User: The target is Glutamine synthetase and cystathionine beta-lyase binding protein.

Target sequence: MPTFIVLSTLTDDGAETLVKNPERIKEVNQELERDFGVRVVAQYAVLGPYDFVNVVEAEDAATVARAMLHLASRGSVKTMTLEAIPVADLIARLK

Starting binder sequence: SAKEALVRFFRKLKRAKRERDARAIRALGYMRRAILRRYGGEPSARLFLMIMTNRHQRLMAAL

Structure prediction before any mutation:
Amino acid sequence: MPTFIVLSTLTDDGAETLVKNPERIKEVNQELERDFGVRVVAQYAVLGPYDFVNVVEAEDAATVARAMLHLASRGSVKTMTLEAIPVADLIARLK
Amino acid sequence: SAKEALVRFFRKLKRAKRERDARAIRALGYMRRAILRRYGGEPSARLFLMIMTNRHQRLMAAL
């Protein structure tokens, strides 16, 4: 399955809500896999212009986009999604 | 508690952002440093201290 990197920034409301209910992170991850077919392979809280980096697997970019539109409709987070290609695969294609 | 301090910080930040109050956004630096000083050694607070820092620094960069 293709890999995507999702960079997330909490909205003002999202940050306040998360402090009050940190278990929401686990609930969202379960919902993404169960309801959208987006499996969170790795998840990091990061310092910088984003709050979270998620490495996910999904069938295609449209699948990830549908899931991210769902998250955006809740008003808690904004996302930027990158399609990811392992560097080894890139190198193999250049030879 | 760290939770109470962080909720208070985020509410002040939201208000300062909404009002476009650059002085209030900068002044929140004192509160952020005090929160980090008091709670920076608590593993359970680490995630939220990072989020606090990111959000404050992002708004500071936009001034």

Reply: All structures and binding effects here are model predictions, so experiments might show something different.

User: What does Arg55Met do in the binder's third helix?

Reply: The starting design has no reliable pose, so Arg55's contacts are unknown. Predicted binding is stronger with the substitution, making this the best design so far. Met55 rests against target Asp12 and Ala15, which suggests that an uncharged side chain suits this spot.

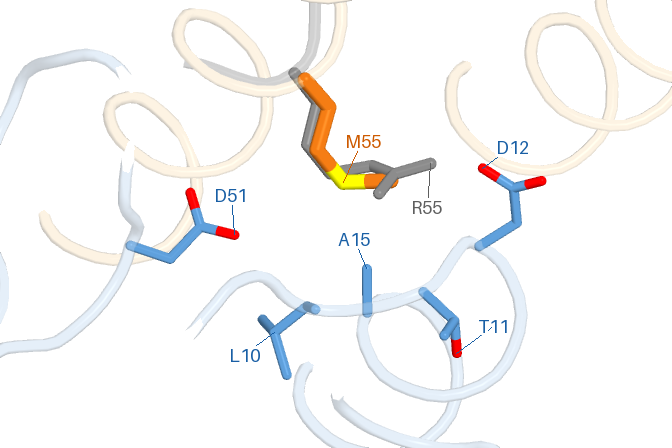
Arg55Met is shown with the old side chain in gray, the new one in orange and target residues, including Asp12 and Ala15, in blue. The close-ups each come from a single predicted structure, whose polar contacts are dashed; the description keeps to bonds found in a majority of the models.

User: What about adding Arg11Lys + Asn54His?

Reply: Arg11, in the binder's first helix, forms a salt bridge with target Glu16, near the like-charged Lys20. Binder Asn54 touches target Leu47 and hydrogen-bonds to Asp51 and the backbone of Val46, Gly48 and Tyr50. The calculation disfavors the pair, so it is dropped. The model cannot place this candidate with confidence. Histidine may disrupt the hydrogen bonds, but either substitution could be responsible.

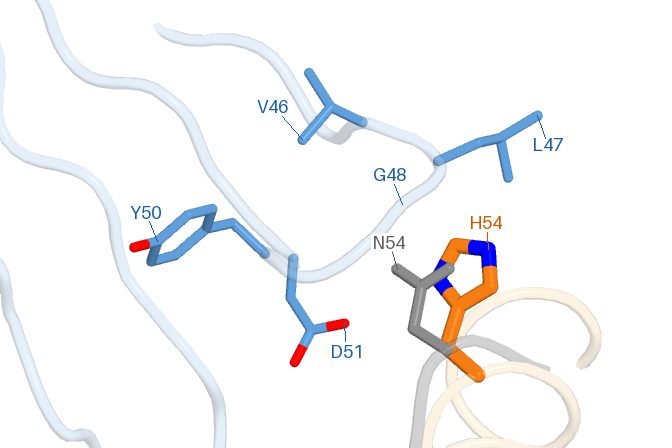
Asn54His is shown with target Val46, Leu47, Gly48, Tyr50 and Asp51.

User: And Asn54Arg on its own?

Reply: It replaces the same asparagine beside the target's Val46 to Tyr50 loop. This candidate is predicted to bind worse, so Asn54 stays. Arg54 makes a salt bridge with target Asp51 but gives up the backbone bonds, and binder Met50 and Arg58 also lose contacts. New contacts from the first helix apparently cannot make up for a short amide that fits the loop.

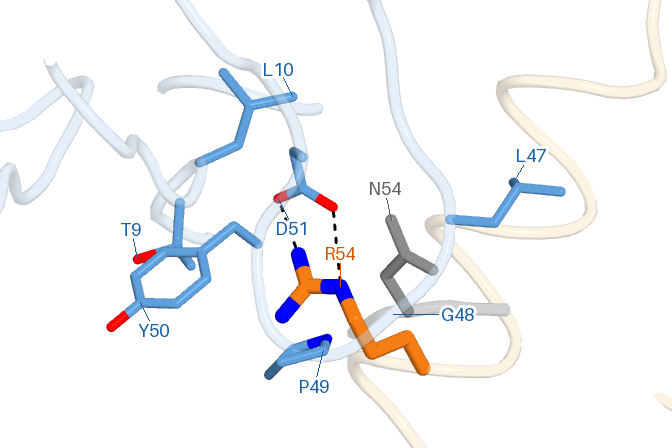
Asn54Arg is shown with target Leu47, Gly48, Pro49, Tyr50 and Asp51.

User: How does Phe48Trp fare?

Reply: Phe48, in the binder's third helix, lies against target Leu18, Val19 and Pro22. By the model, the candidate is less likely to bind, and it is set aside. No dependable pose emerges, perhaps because the larger ring crowds the target helix.

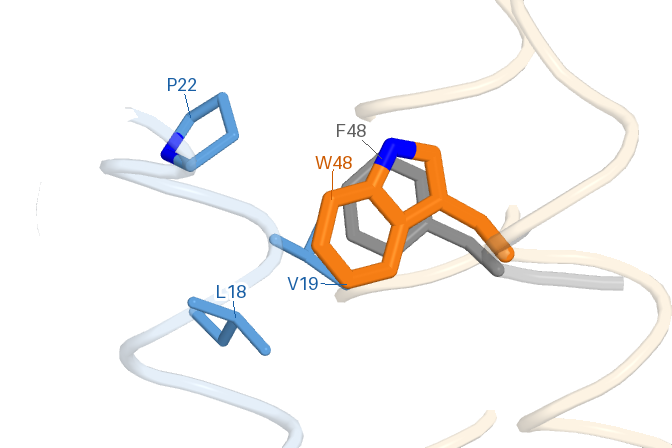
Phe48Trp is shown with target Leu18, Val19 and Pro22.

User: What happens with Leu6Val + Phe48Ser?

Reply: Leu6, in the binder's first helix, shares target Val19 with binder Phe48. The pair is computed to be favorable and joins the best design so far. Both new residues touch target Val19, while binder Val7, Phe10 and Ile51 gain contacts with target Lys20, Glu16 and Ala15, respectively. Smaller side chains may let the helices settle closer, though neither substitution can be credited alone.

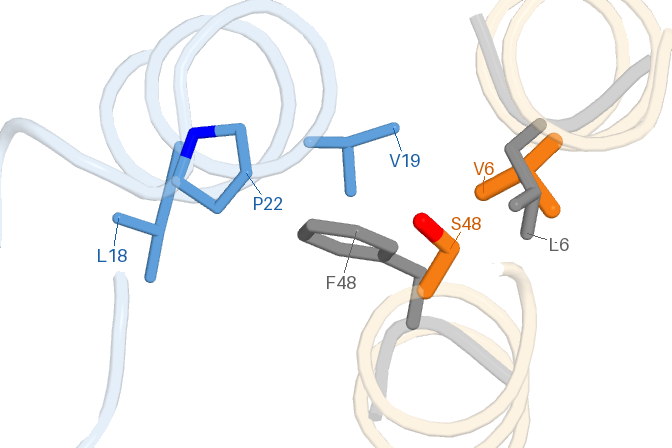
Leu6Val + Phe48Ser is shown with target Leu18, Val19 and Pro22.

User: What does Arg58Leu do?

Reply: Arg58, in the binder's third helix, touches target Thr9 and Pro49, hydrogen-bonds to the Pro49 backbone and forms a salt bridge with Asp51. Predicted binding is far weaker, so Arg58 stays. The candidate has no trustworthy pose. Leucine can supply neither the charge nor the hydrogen bond, which probably explains the loss.

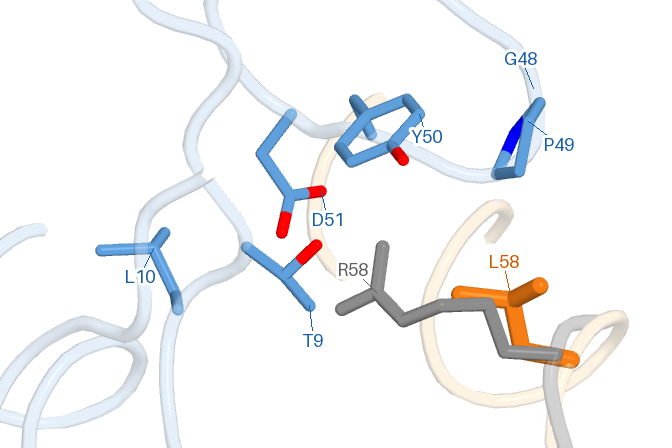
Arg58Leu is shown with target Thr9, Pro49 and Asp51.

User: How about Met55Gln?

Reply: Binder Met55 sits against target Asp12 and Ala15. The calculation favors glutamine, and it is carried forward. Gln55 keeps the Ala15 contact, and binder Ile51 now reaches target Val19. An amide of similar length may suit this partly polar site better than methionine does.

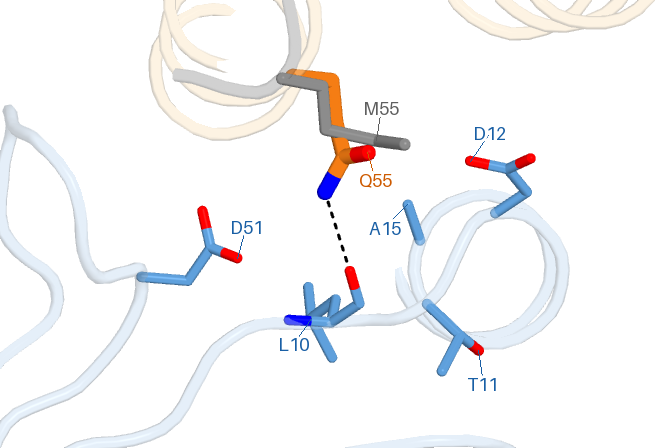
Met55Gln is shown with target Leu10, Asp12 and Ala15.

User: And Phe10Val + Gln55Asn?

Reply: Phe10, in the binder's first helix, covers target Ala15, Glu16 and Val19, and binder Gln55 also meets Ala15. This candidate is predicted to bind worse and is not kept. Val10 touches only Ala15, Asn55 just grazes target Asp12 and Ala15, and binder Ser48 loses Val19, although binder Arg11 and Arg58 gain contacts. One or both replacements may be too short.

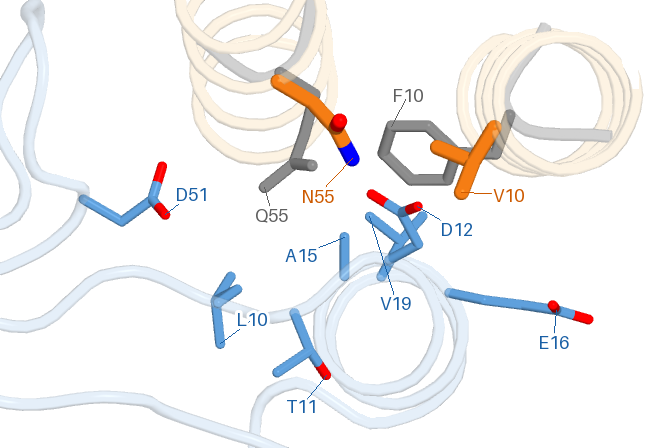
Phe10Val + Gln55Asn is shown with target Asp12, Ala15, Glu16 and Val19.

User: What comes of Arg11Tyr + Ile51Pro?

Reply: Binder Arg11 pairs with target Glu16, while binder Ile51 nestles among target Leu10, Ala15, Leu18 and Val19. The substitutions are computed to be strongly unfavorable, and both are dropped. The model finds no convincing pose. Proline probably distorts the third helix, and tyrosine cannot form the salt bridge, but their effects cannot be separated.

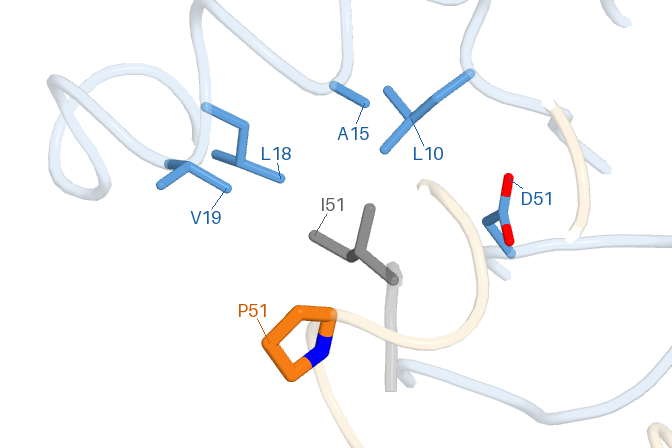
Ile51Pro is shown with target Leu10, Ala15, Leu18 and Val19.

User: What about Met50Val?

Reply: Met50, in the binder's third helix, stretches across target Ala45, Val46 and Leu47. Predicted binding is weaker, so methionine stays. Val50 touches only Leu47 on the target, suggesting that a short, branched side chain cannot span this nonpolar patch.

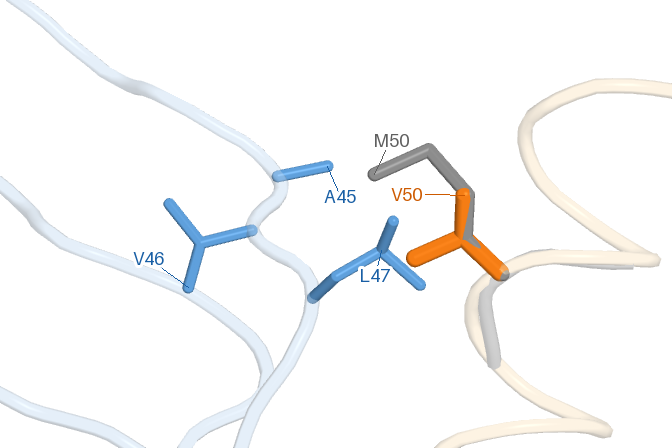
Met50Val is shown with target Ala45, Val46 and Leu47.

User: How does Phe10Leu compare?

Reply: Binder Phe10 still lies over target Ala15, Glu16 and Val19. By the model, this candidate is more likely to bind, and it becomes the best design so far. The new leucine touches only Ala15, while binder Arg11 now presses against its salt-bridge partner, Glu16. Removing the ring may make room for that arginine while preserving enough nonpolar bulk.

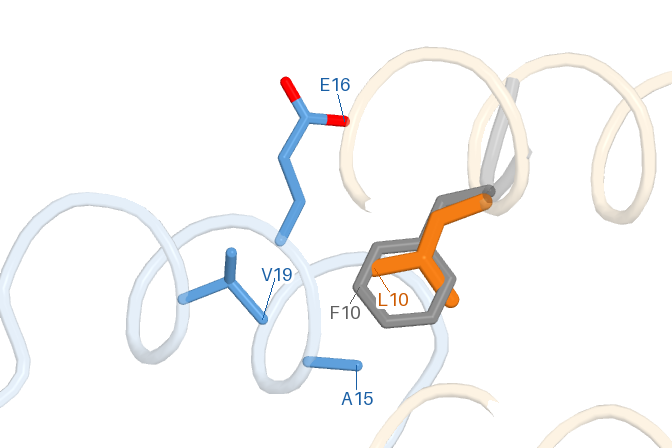
Phe10Leu is shown with target Ala15, Glu16 and Val19.

User: And Leu10Tyr at that position?

Reply: Binder Leu10 contacts just target Ala15. The calculation strongly disfavors tyrosine, so leucine is retained. Tyr10 reaches target Ala15 and Glu16, and binder Lys14 and Gln55 gain polar contacts. However, binder Arg11, Met50 and Ile51 lose their packing against target Glu16, Ala45 and Ala15, respectively. The bulky ring and its hydroxyl may shift the binder out of its close fit.

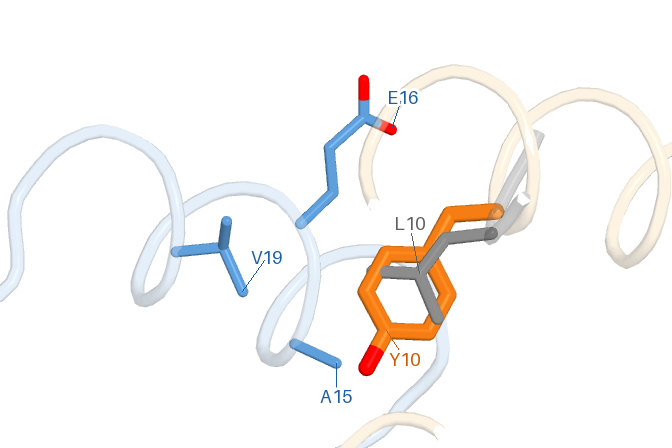
Leu10Tyr is shown with target Ala15, Glu16 and Val19.

User: What does Arg58Val do?

Reply: In the best design so far, Arg58 touches target Thr9, bonds to the Pro49 backbone and pairs with Asp51. The candidate is predicted to bind far worse and is discarded. Val58 only brushes target Pro49. As with leucine, the likely cause is the loss of reach, charge and hydrogen bonding.

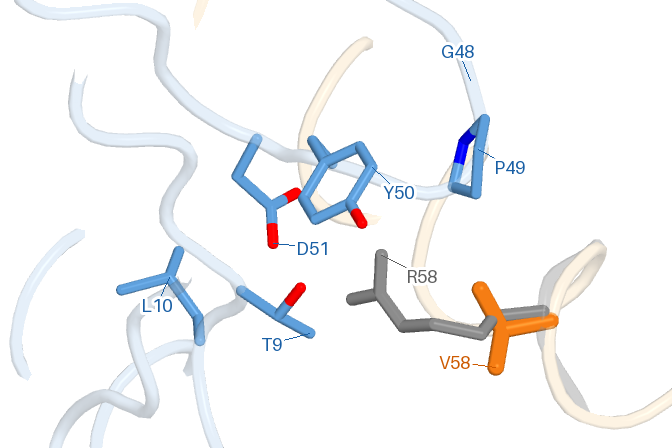
Arg58Val is shown with target Thr9, Pro49 and Asp51.

User: How about Lys14Arg?

Reply: Lys14, in the binder's first helix, leans on target Asp12 and forms a salt bridge with Asp13. Predicted binding is about the same, so lysine stays. Arg14 makes the same contacts, suggesting that either positive side chain serves this acidic patch.

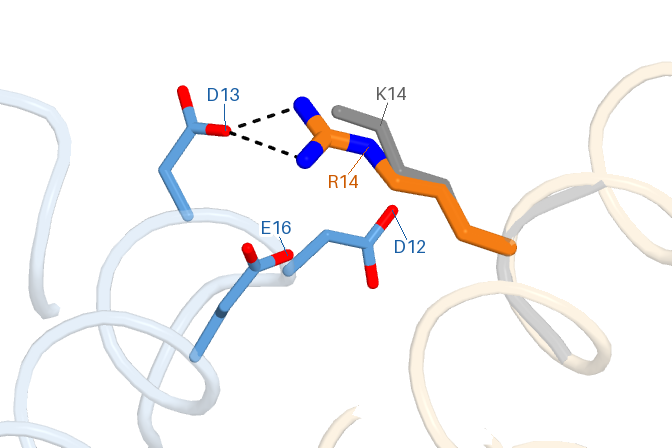
Lys14Arg is shown with target Asp12, Asp13 and Glu16.

User: And Arg58Lys?

Reply: Binder Arg58 engages target Thr9, Asp51 and the Pro49 backbone, as before. Lysine is computed to be unfavorable and is not adopted. It keeps the Asp51 salt bridge, hydrogen-bonds to Thr9 and touches Pro49, but the backbone bond is gone, and binder Thr53 loses target Leu47. Charge alone seems insufficient, perhaps because arginine's broad guanidinium group can hold the acid and the backbone together.

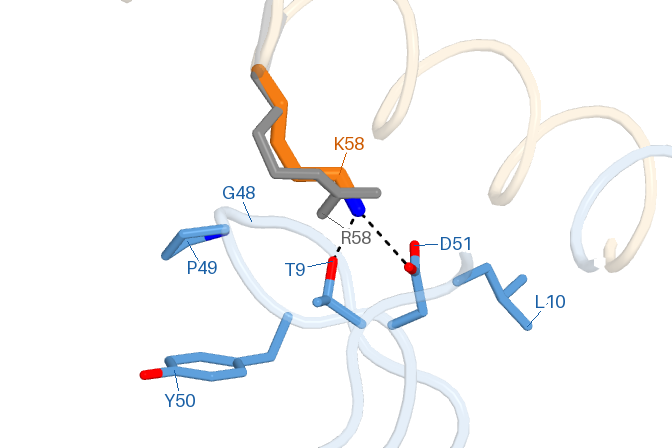
Arg58Lys is shown with target Thr9, Pro49 and Asp51.

User: What happens with Lys3Arg?

Reply: Lys3, near the start of the binder's first helix, touches target Val19. Predicted binding is essentially unchanged, and lysine remains. Arg3 keeps Val19 and also reaches target Pro22, but that extra contact appears to add little.

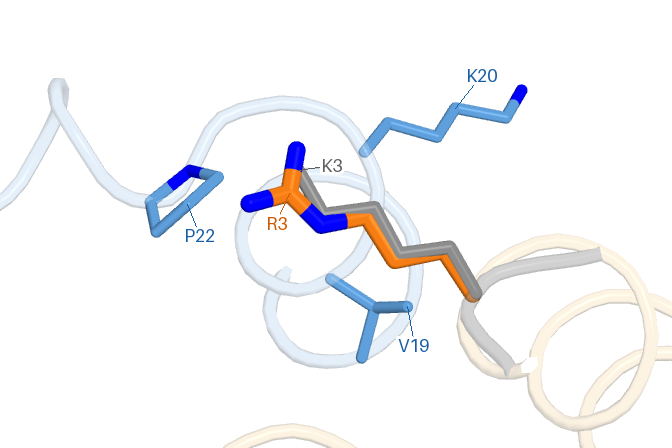
Lys3Arg is shown with target Val19, Lys20 and Pro22.

User: Which candidate is best overall?

Reply: It is the one carrying Leu6Val + Phe10Leu + Phe48Ser + Arg55Gln relative to the start. It is predicted to bind far better than the starting design, with a confidently modelled interface.

Its sequence is: SAKEAVVRFLRKLKRAKRERDARAIRALGYMRRAILRRYGGEPSARLSLMIMTNQHQRLMAAL

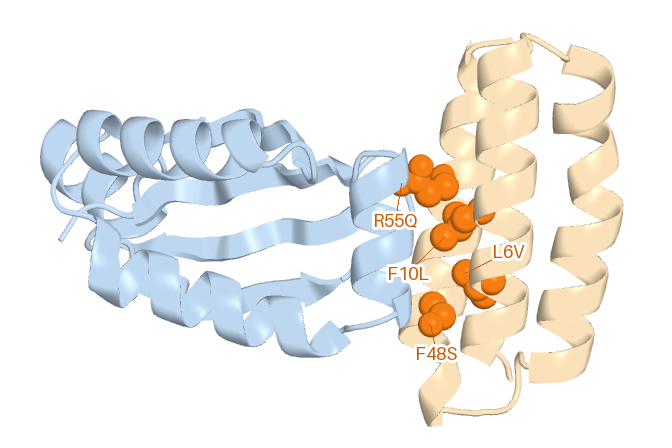
The whole final complex is shown with the target in pale blue, the binder in pale orange and the side chains that differ from the start as orange spheres.

User: What does this target want from a binder?

Reply: The predictions favor precise polar contacts from the binder's third helix to the target's Val46 to Asp51 stretch. Binder Asn54 bonds to the loop backbone and Asp51, while binder Arg58 combines a backbone bond with a salt bridge. Nonpolar packing accompanies them, with the binder's long Met50 across target Ala45 to Leu47 and its Ile51 against target Leu10, Ala15, Leu18 and Val19. Glutamine is preferred at binder position 55, where in the final design it also hydrogen-bonds to the backbone of target Leu10.

Facing the target helix, the predictions favor leucine at binder position 10 and the small Val6 and Ser48, assessed only as a pair. The binder's positive Arg11, Lys14 and Lys17 complement target Glu16, Asp13 and Asp12, respectively, and binder positions 3 and 14 accept lysine or arginine.

On the binder, the calculations argue against tyrosine at 10, tryptophan at 48, valine at 50, arginine at 54 and probably proline at 51. They also disfavor replacing Arg58 with lysine, and still more with leucine or valine.